The target is a bacterial DUF4258 domain-containing protein: MNYDTIRQCVQGCRFTDHARREMETEPLGRISVDEILGVLDSGGIIEEYPDDGPYPSCLIFGRTQEGRPLHVVCAPVVDEGRLIIITVYQPDPARWEADWRRRKVR

The starting antibody Fv is: VH: EVQLVQSGAEVKKPGASVKVSCKASGYTFTDRAMHWVRQAPGQGLEWIGYINLRIGRITYRRKFQGRVTMTADTSTSTVYMELSSLRSEDTAVYYCARANSKLNPLSPFDYWGQGTLVTVSS VL: DVQVTQSPSSLSASVGDRVTITCRSSQSVDEFDFIDLLSWYLHKPGKAPQLLIYEASKRASGVPDRFSGSGSGTDFTLTISSLQPEDFATYYCQQTKGEPLTFGQGTKVEIK

Predicted structure:
Amino acid sequence: MNYDTIRQCVQGCRFTDHARREMETEPLGRISVDEILGVLDSGGIIEEYPDDGPYPSCLIFGRTQEGRPLHVVCAPVVDEGRLIIITVYQPDPARWEADWRRRKVR
Amino acid sequence: EVQLVQSGAEVKKPGASVKVSCKASGYTFTDRAMHWVRQAPGQGLEWIGYINLRIGRITYRRKFQGRVTMTADTSTSTVYMELSSLRSEDTAVYYCARANSKLNPLSPFDYWGQGTLVTVSS
Amino acid sequence: DVQVTQSPSSLSASVGDRVTITCRSSQSVDEFDFIDLLSWYLHKPGKAPQLLIYEASKRASGVPDRFSGSGSGTDFTLTISSLQPEDFATYYCQQTKGEPLTFGQGTKVEIK
């Protein structure tokens, strides 16, 4: 999938119960819908999971207006014009390289 | 071949703690969440919580909050669940179970450990 | 919390019988009218549980065709089309739409 697909579906953005809980409980501070929409607008796909269920999904990295790095896991449902937000978090520097795009080895 | 192998049965007195291990093999250990589920004698399955090894997040069911601690050792591909302040009601078989989705920790459990019987008796 | 309730709590059947087990959730477990986050497990004494059905109707790898799942929203059914001797077990449904993840109380299937 390409990023234009994500943008086409953003107007139909919907959050799973899990995503809403993760937004409220993020250890590095609550994540707002506005932060997520900003990341979706300006970010990029860093991983794709076409076979992962229940939806084909991808991992998006971007920064909020304040510079906060976020990872957004989502699945575009193009036929319905919906973007399902599966989970969101601020990436842990112990598990991600400084660019927030590459996983640390081990 | 995905395998989850748990530590052996334990007998504990009320007020003690137990630490159950679950060693994973046959997949990339840090790719999936690991859940813990228990079954008391004559009862159904009860979810305890999970550790999301992919992102380093832990969630406990509210009734266990404050008594349960989940940890992982990536060098040995092992998850641990420690339950403290044991009561007779904690007598159960404890299972580790792998979430089948890499990105959604709340996915079905495709592989389970063999179970660890924890008996709490005075 | 989402409660899931199974019916019946137990049943007896003969080899070759069609067996039906129901699961009802207190809230819809559908994900935006696309997917139902309802799974079924088989559990035999002394063994680990085994995933049979996920997303209400999809068979897990290696599960025989005689097992099928159906339903949507709040009402779900596991069907065993022709019961085999190895199907003596307790069956559990599970919702994964939200935390806490919850299992049904179980349905014990006994072979006459």

The site spans target helix residues such as D17, H18 and E22, strand residues including Y49, V73, I84 and I86, and loops such as D52 to Y55. Numbering is sequential along each chain. All structures and binding effects here are computed, not measured. Each round modifies the reference, the best design so far, beginning with the starting Fv.

## Round 1

What happens with heavy-chain Y to R at position 50, heavy-chain L to Y at 103, and light-chain E to Q at 31?

Result: The combination is expected to hurt, so the reference stays. Originally, heavy-chain L103 rests against target Y49 and V73, heavy-chain Y50 grazes target H18 and E22, and light-chain E31 meets target T16. The variant cannot be placed reliably, leaving the cause open.

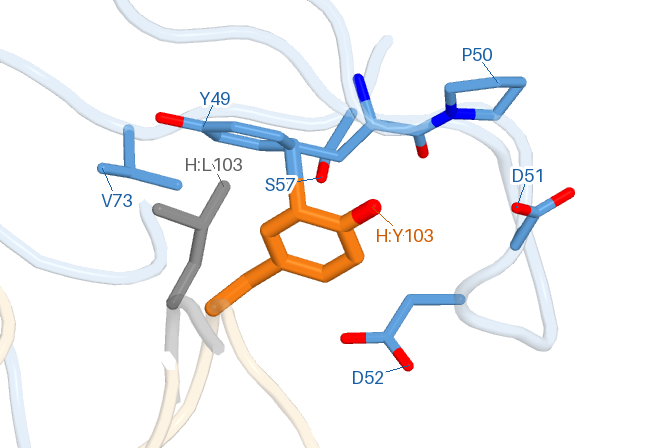
Heavy-chain L to Y at position 103 near target Y49, D52 and V73, with the old side chain gray, the new orange and target residues blue. Dashes in these pictures mark polar contacts in a single prediction; the discussion ignores those that don't recur across predictions.

## Round 2

How about heavy-chain Y to S at position 50, heavy-chain P to N at 105, and light-chain F to K at 32?

Result: These are expected to hurt greatly and are dropped. Their pose is uncertain. Light-chain F32 had nestled against target R14, F15, T16 and I84, and lysine might be repelled by the nearby arginines, but no substitution is isolated.

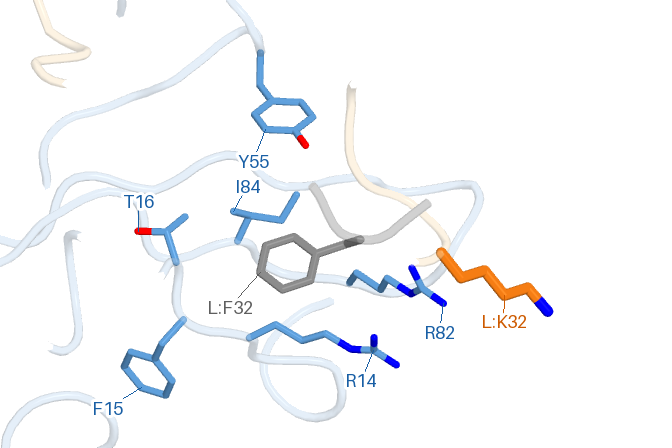
Light-chain F to K at position 32, overlaid on the reference pose beside target R14, R82 and I84.

## Round 3

What does heavy-chain L to T at position 103, in CDR-H3, do?

Result: It is expected to help greatly, and this variant becomes the reference. Threonine preserves the packing against target Y49 and V73 and the backbone hydrogen bond to target D52, while adding another hydrogen bond to that aspartate. Its methyl and hydroxyl groups probably suit this partly nonpolar, partly charged spot.

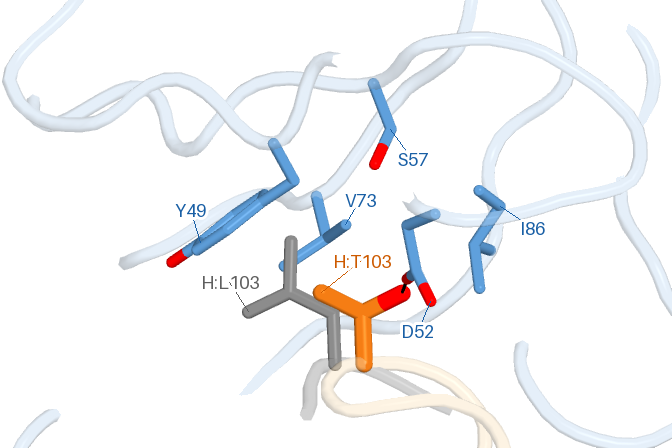
Heavy-chain L to T at position 103, with target Y49, D52 and V73.

## Round 4

Next door, what follows from heavy-chain K to N at position 102?

Result: Asparagine is expected to hurt and is not kept. Lysine's backbone hydrogen-bonds to target D52, whereas asparagine only skims target Y49 and D52, perhaps because the loop shifts.

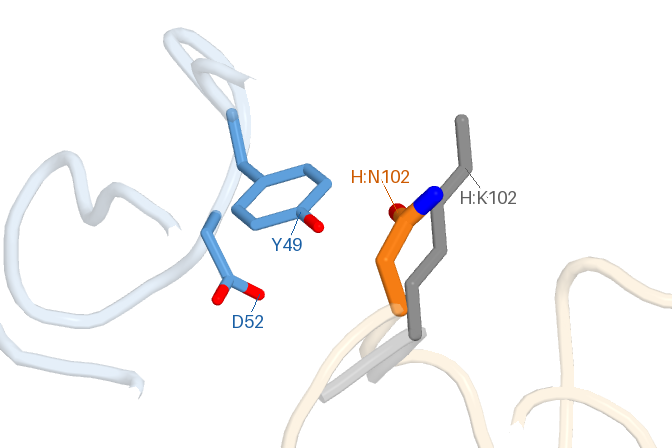
Heavy-chain K to N at position 102, beside target Y49 and D52.

## Round 5

How does light-chain F to V at position 32, in CDR-L1, fare?

Result: Little change is expected, and the reference stands. Valine still reaches target R14 and I84, but loses target F15, T16 and the backbone hydrogen bond to target R82. A smaller hydrophobic group apparently suffices.

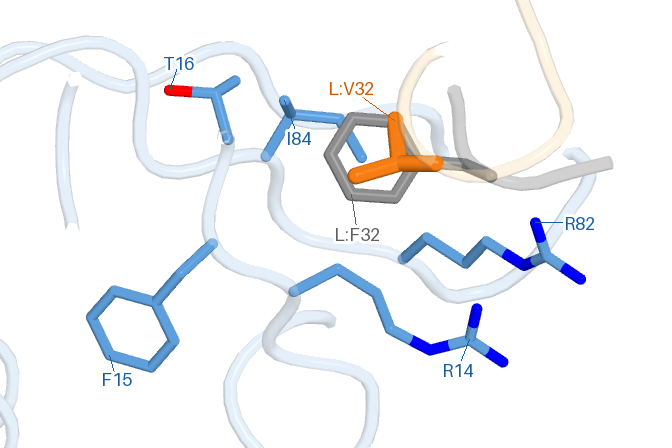
Light-chain F to V at position 32, among target R14, F15, T16 and I84.

## Round 6

What if the heavy chain takes T to V at position 30, Y to R at 50, and I to P at 55?

Result: The set is expected to hurt badly and is discarded. Heavy-chain R50 gains a salt bridge to target E22, position 55 still meets target Y89, and position 30 remains without lasting contact. Packing against target I86 and R21 is lost elsewhere. Proline or arginine may distort CDR-H2, but their effects cannot be separated.

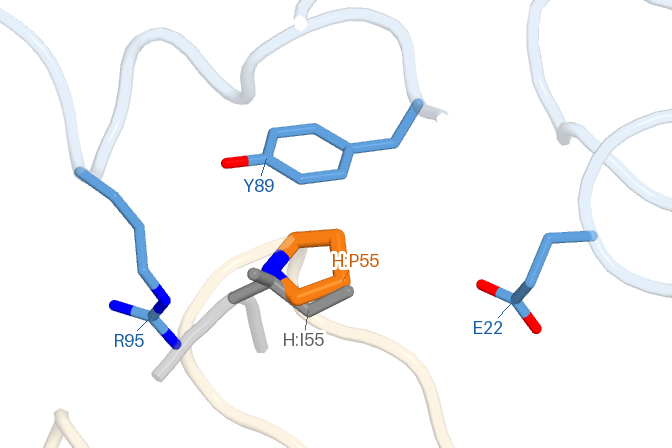
Heavy-chain I to P at position 55, near target E22, Y89 and R95.

## Round 7

What comes of light-chain D to S at position 33?

Result: Predicted binding holds steady, so aspartate stays. It only brushes target R14 and R82, and serine makes no lasting contact, suggesting that this charge contributes little.

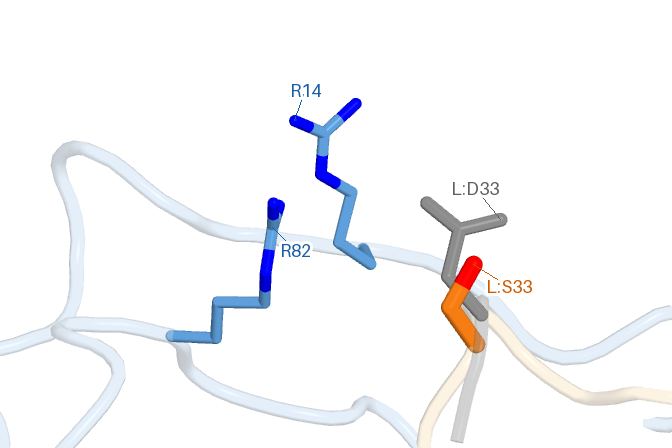
Light-chain D to S at position 33, near target R14 and R82.

## Round 8

And heavy-chain L to I at position 53, in CDR-H2?

Result: This is expected to be neutral and is not adopted. Both residues hydrogen-bond to target R95 through the backbone, which plausibly makes side-chain branching unimportant.

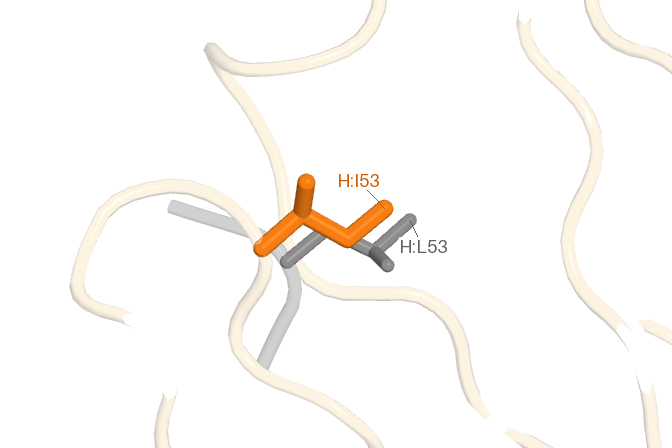
Heavy-chain L to I at position 53, with no target residue close enough to draw.

## Round 9

What does heavy-chain T to V at position 30 do alone?

Result: No real difference is expected, and the reference remains. Neither residue steadily engages the target from CDR-H1, so round 6's penalty probably involves its other substitutions.

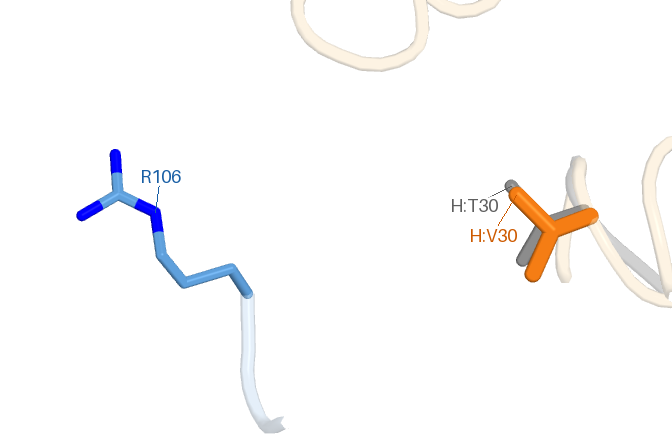
Heavy-chain T to V at position 30, with target R106.

## Round 10

How do heavy-chain T to Q at position 30, L to W at 53, and R to N at 57 combine?

Result: Together they are expected to hurt severely, and none is kept. Heavy-chain W53 adds packing against target R95, and heavy-chain Q30 grazes target R106. Position 57, however, loses its salt bridge to target E26 and its contact with target P27. Removing that long, positive side chain is a plausible but unisolated cause.

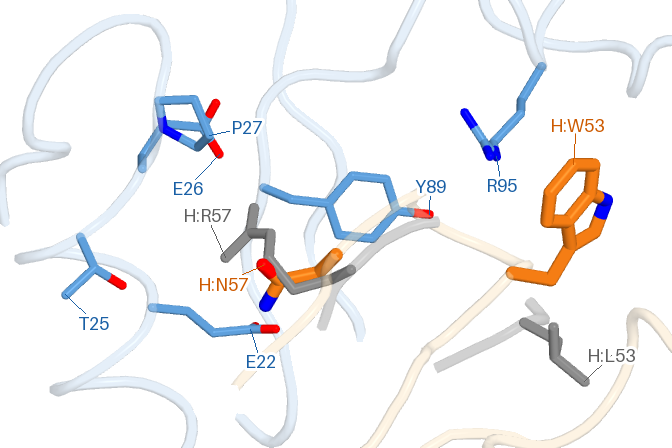
Heavy-chain R to N at position 57 and L to W at 53, with target E22, E26, P27 and R95.

## Round 11

What about heavy-chain P to F at position 105, in CDR-H3?

Result: Phenylalanine is expected to hurt greatly, so proline stays. The ring retains contact with target H18 and adds T87, but other residues lose their packing against target P27, Y55 and I86. Proline's compact rigidity may hold the loop in shape.

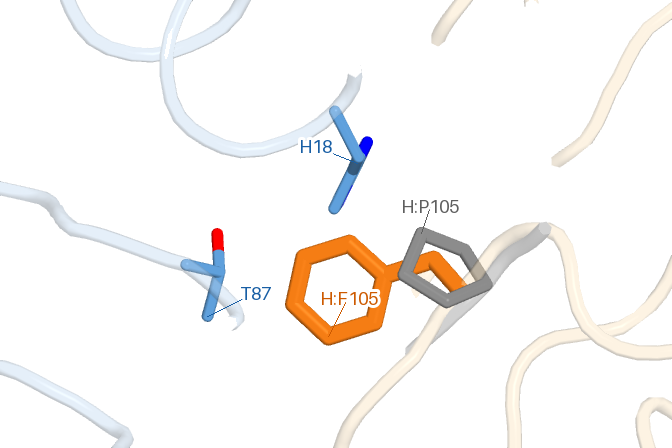
Heavy-chain P to F at position 105, beside target H18 and T87.

## Round 12

How does heavy-chain P to Y at position 105 compare with the reference?

Result: It too is expected to hurt greatly and is dropped. Tyrosine likewise reaches target H18 and T87, while packing against target P27, R82 and I86 disappears elsewhere. Aromatic bulk here seems to unsettle the wider interface.

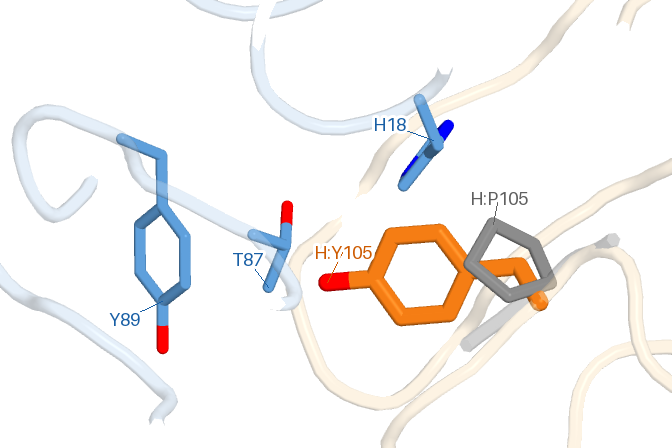
Heavy-chain P to Y at position 105, beside target H18, T87 and Y89.

## Round 13

What is the effect of heavy-chain N to L at position 104?

Result: Binding is expected to stay about the same, and asparagine remains. Leucine keeps the contact with target I86 and adds H18, so extra contact alone need not bring a gain.

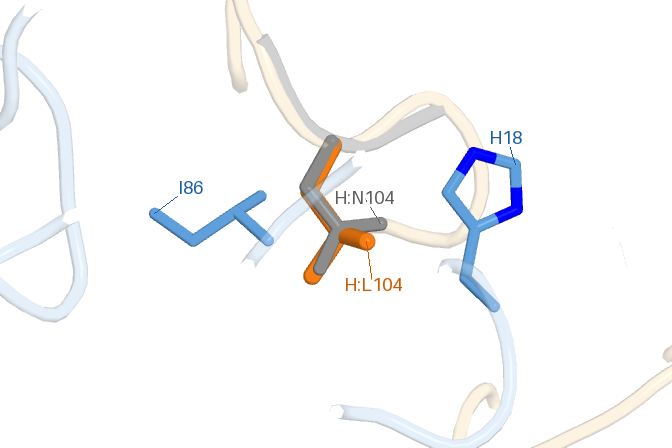
Heavy-chain N to L at position 104, with target H18 and I86.

## Round 14

Where does heavy-chain N to F at position 100 lead?

Result: The substitution is expected to hurt and is left behind. Asparagine lightly touches target D52, while phenylalanine finds no steady partner. Such sparse contacts do not explain the outcome.

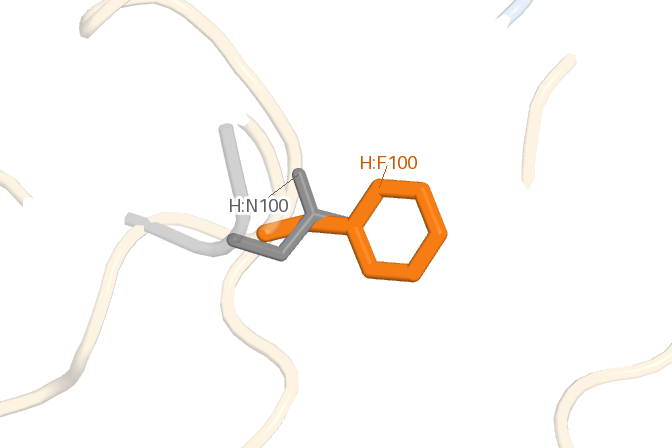
Heavy-chain N to F at position 100, with no target residue near enough to show.

## Round 15

In CDR-L1, how does light-chain F to L at position 34 do?

Result: Leucine is expected to help and enters the reference. It stays against target Y55 and trades target R82 for E80 and I84. A branched aliphatic group may fit beside that isoleucine better than a flat ring.

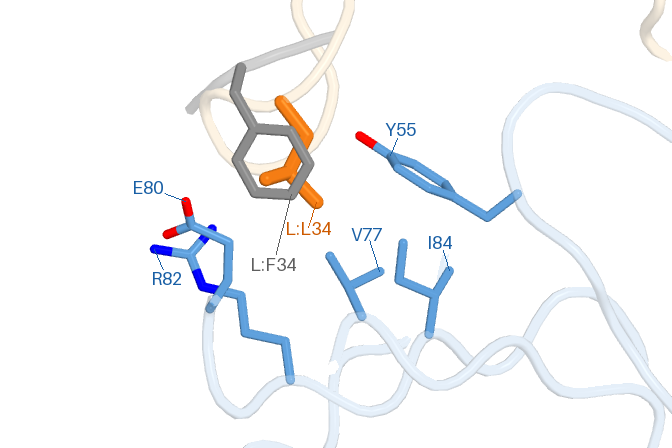
Light-chain F to L at position 34, among target Y55, E80, R82 and I84.

## Round 16

What happens with heavy-chain Y to N at position 50?

Result: The expected effect is neutral, so tyrosine stays. Its glancing contact with target H18 vanishes, while light-chain E99 gains a hydrogen bond to that histidine. The tyrosine ring appears dispensable.

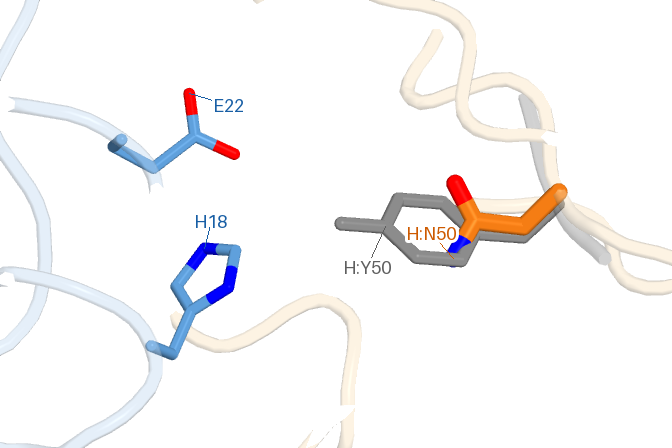
Heavy-chain Y to N at position 50, near target H18 and E22.

## Round 17

What if heavy-chain N to K at position 100 joins light-chain E to W at 55 and G to S at 98?

Result: The trio is expected to help, and all three are kept. In CDR-L2, light-chain W55 lies against target G53 and P54, where glutamate only skimmed the proline. In CDR-L3, light-chain S98 turns a faint touch on target D17 into packing. Heavy-chain position 100 still just grazes target D52. Aromatic rings often stack well on glycine and proline, but no single substitution can take the credit.

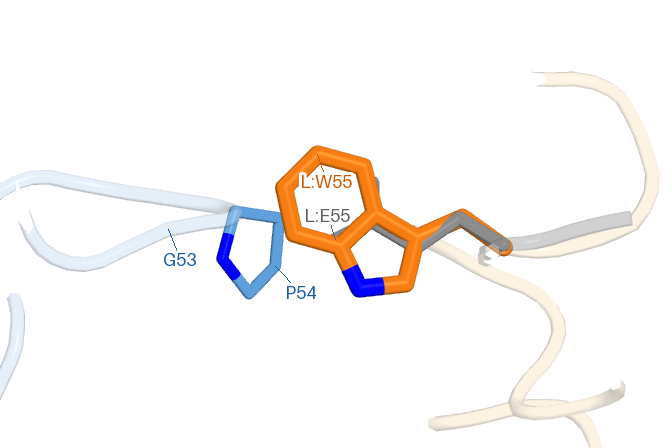
Light-chain E to W at position 55, beside target G53 and P54.

## The design and its target

The best design overall comes from round 17: VH: EVQLVQSGAEVKKPGASVKVSCKASGYTFTDRAMHWVRQAPGQGLEWIGYINLRIGRITYRRKFQGRVTMTADTSTSTVYMELSSLRSEDTAVYYCARAKSKTNPLSPFDYWGQGTLVTVSS VL: DVQVTQSPSSLSASVGDRVTITCRSSQSVDEFDLIDLLSWYLHKPGKAPQLLIYWASKRASGVPDRFSGSGSGTDFTLTISSLQPEDFATYYCQQTKSEPLTFGQGTKVEIK

It carries heavy-chain K100 and T103 with light-chain L34, W55 and S98, which together are expected to help greatly relative to the start.

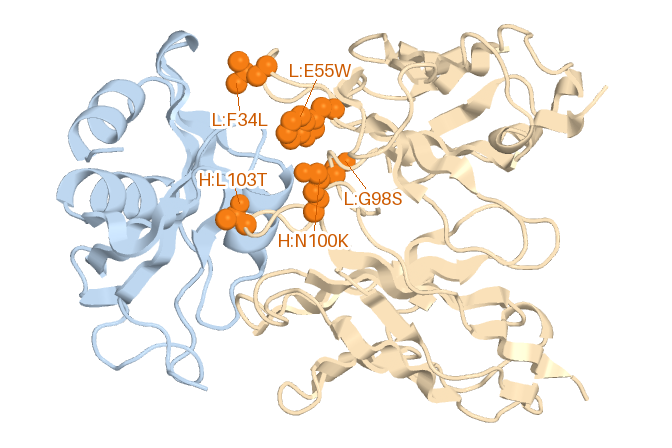
The final complex, with the target pale blue, the antibody pale orange and side chains differing from the start as orange spheres.

The predictions favor a CDR-H3 that hydrogen-bonds to target D52 through heavy-chain S101, K102 and especially the small, hydroxyl-bearing T103, with compact heavy-chain P105 against target H18. They also favor aliphatic leucine at light-chain 34 and accept either hydrophobic residue tried at light-chain 32.

Evidence from grouped substitutions is less certain. It supports positive heavy-chain R57 facing target E22 and E26, and aromatic light-chain W55 combined with light-chain S98 and heavy-chain K100.

The predictions disfavor aromatics at heavy-chain 105, phenylalanine at heavy-chain 100 and asparagine at heavy-chain 102. Arginine at heavy-chain 50, proline at heavy-chain 55 and lysine at light-chain 32 deserve caution, though each appears only in combinations.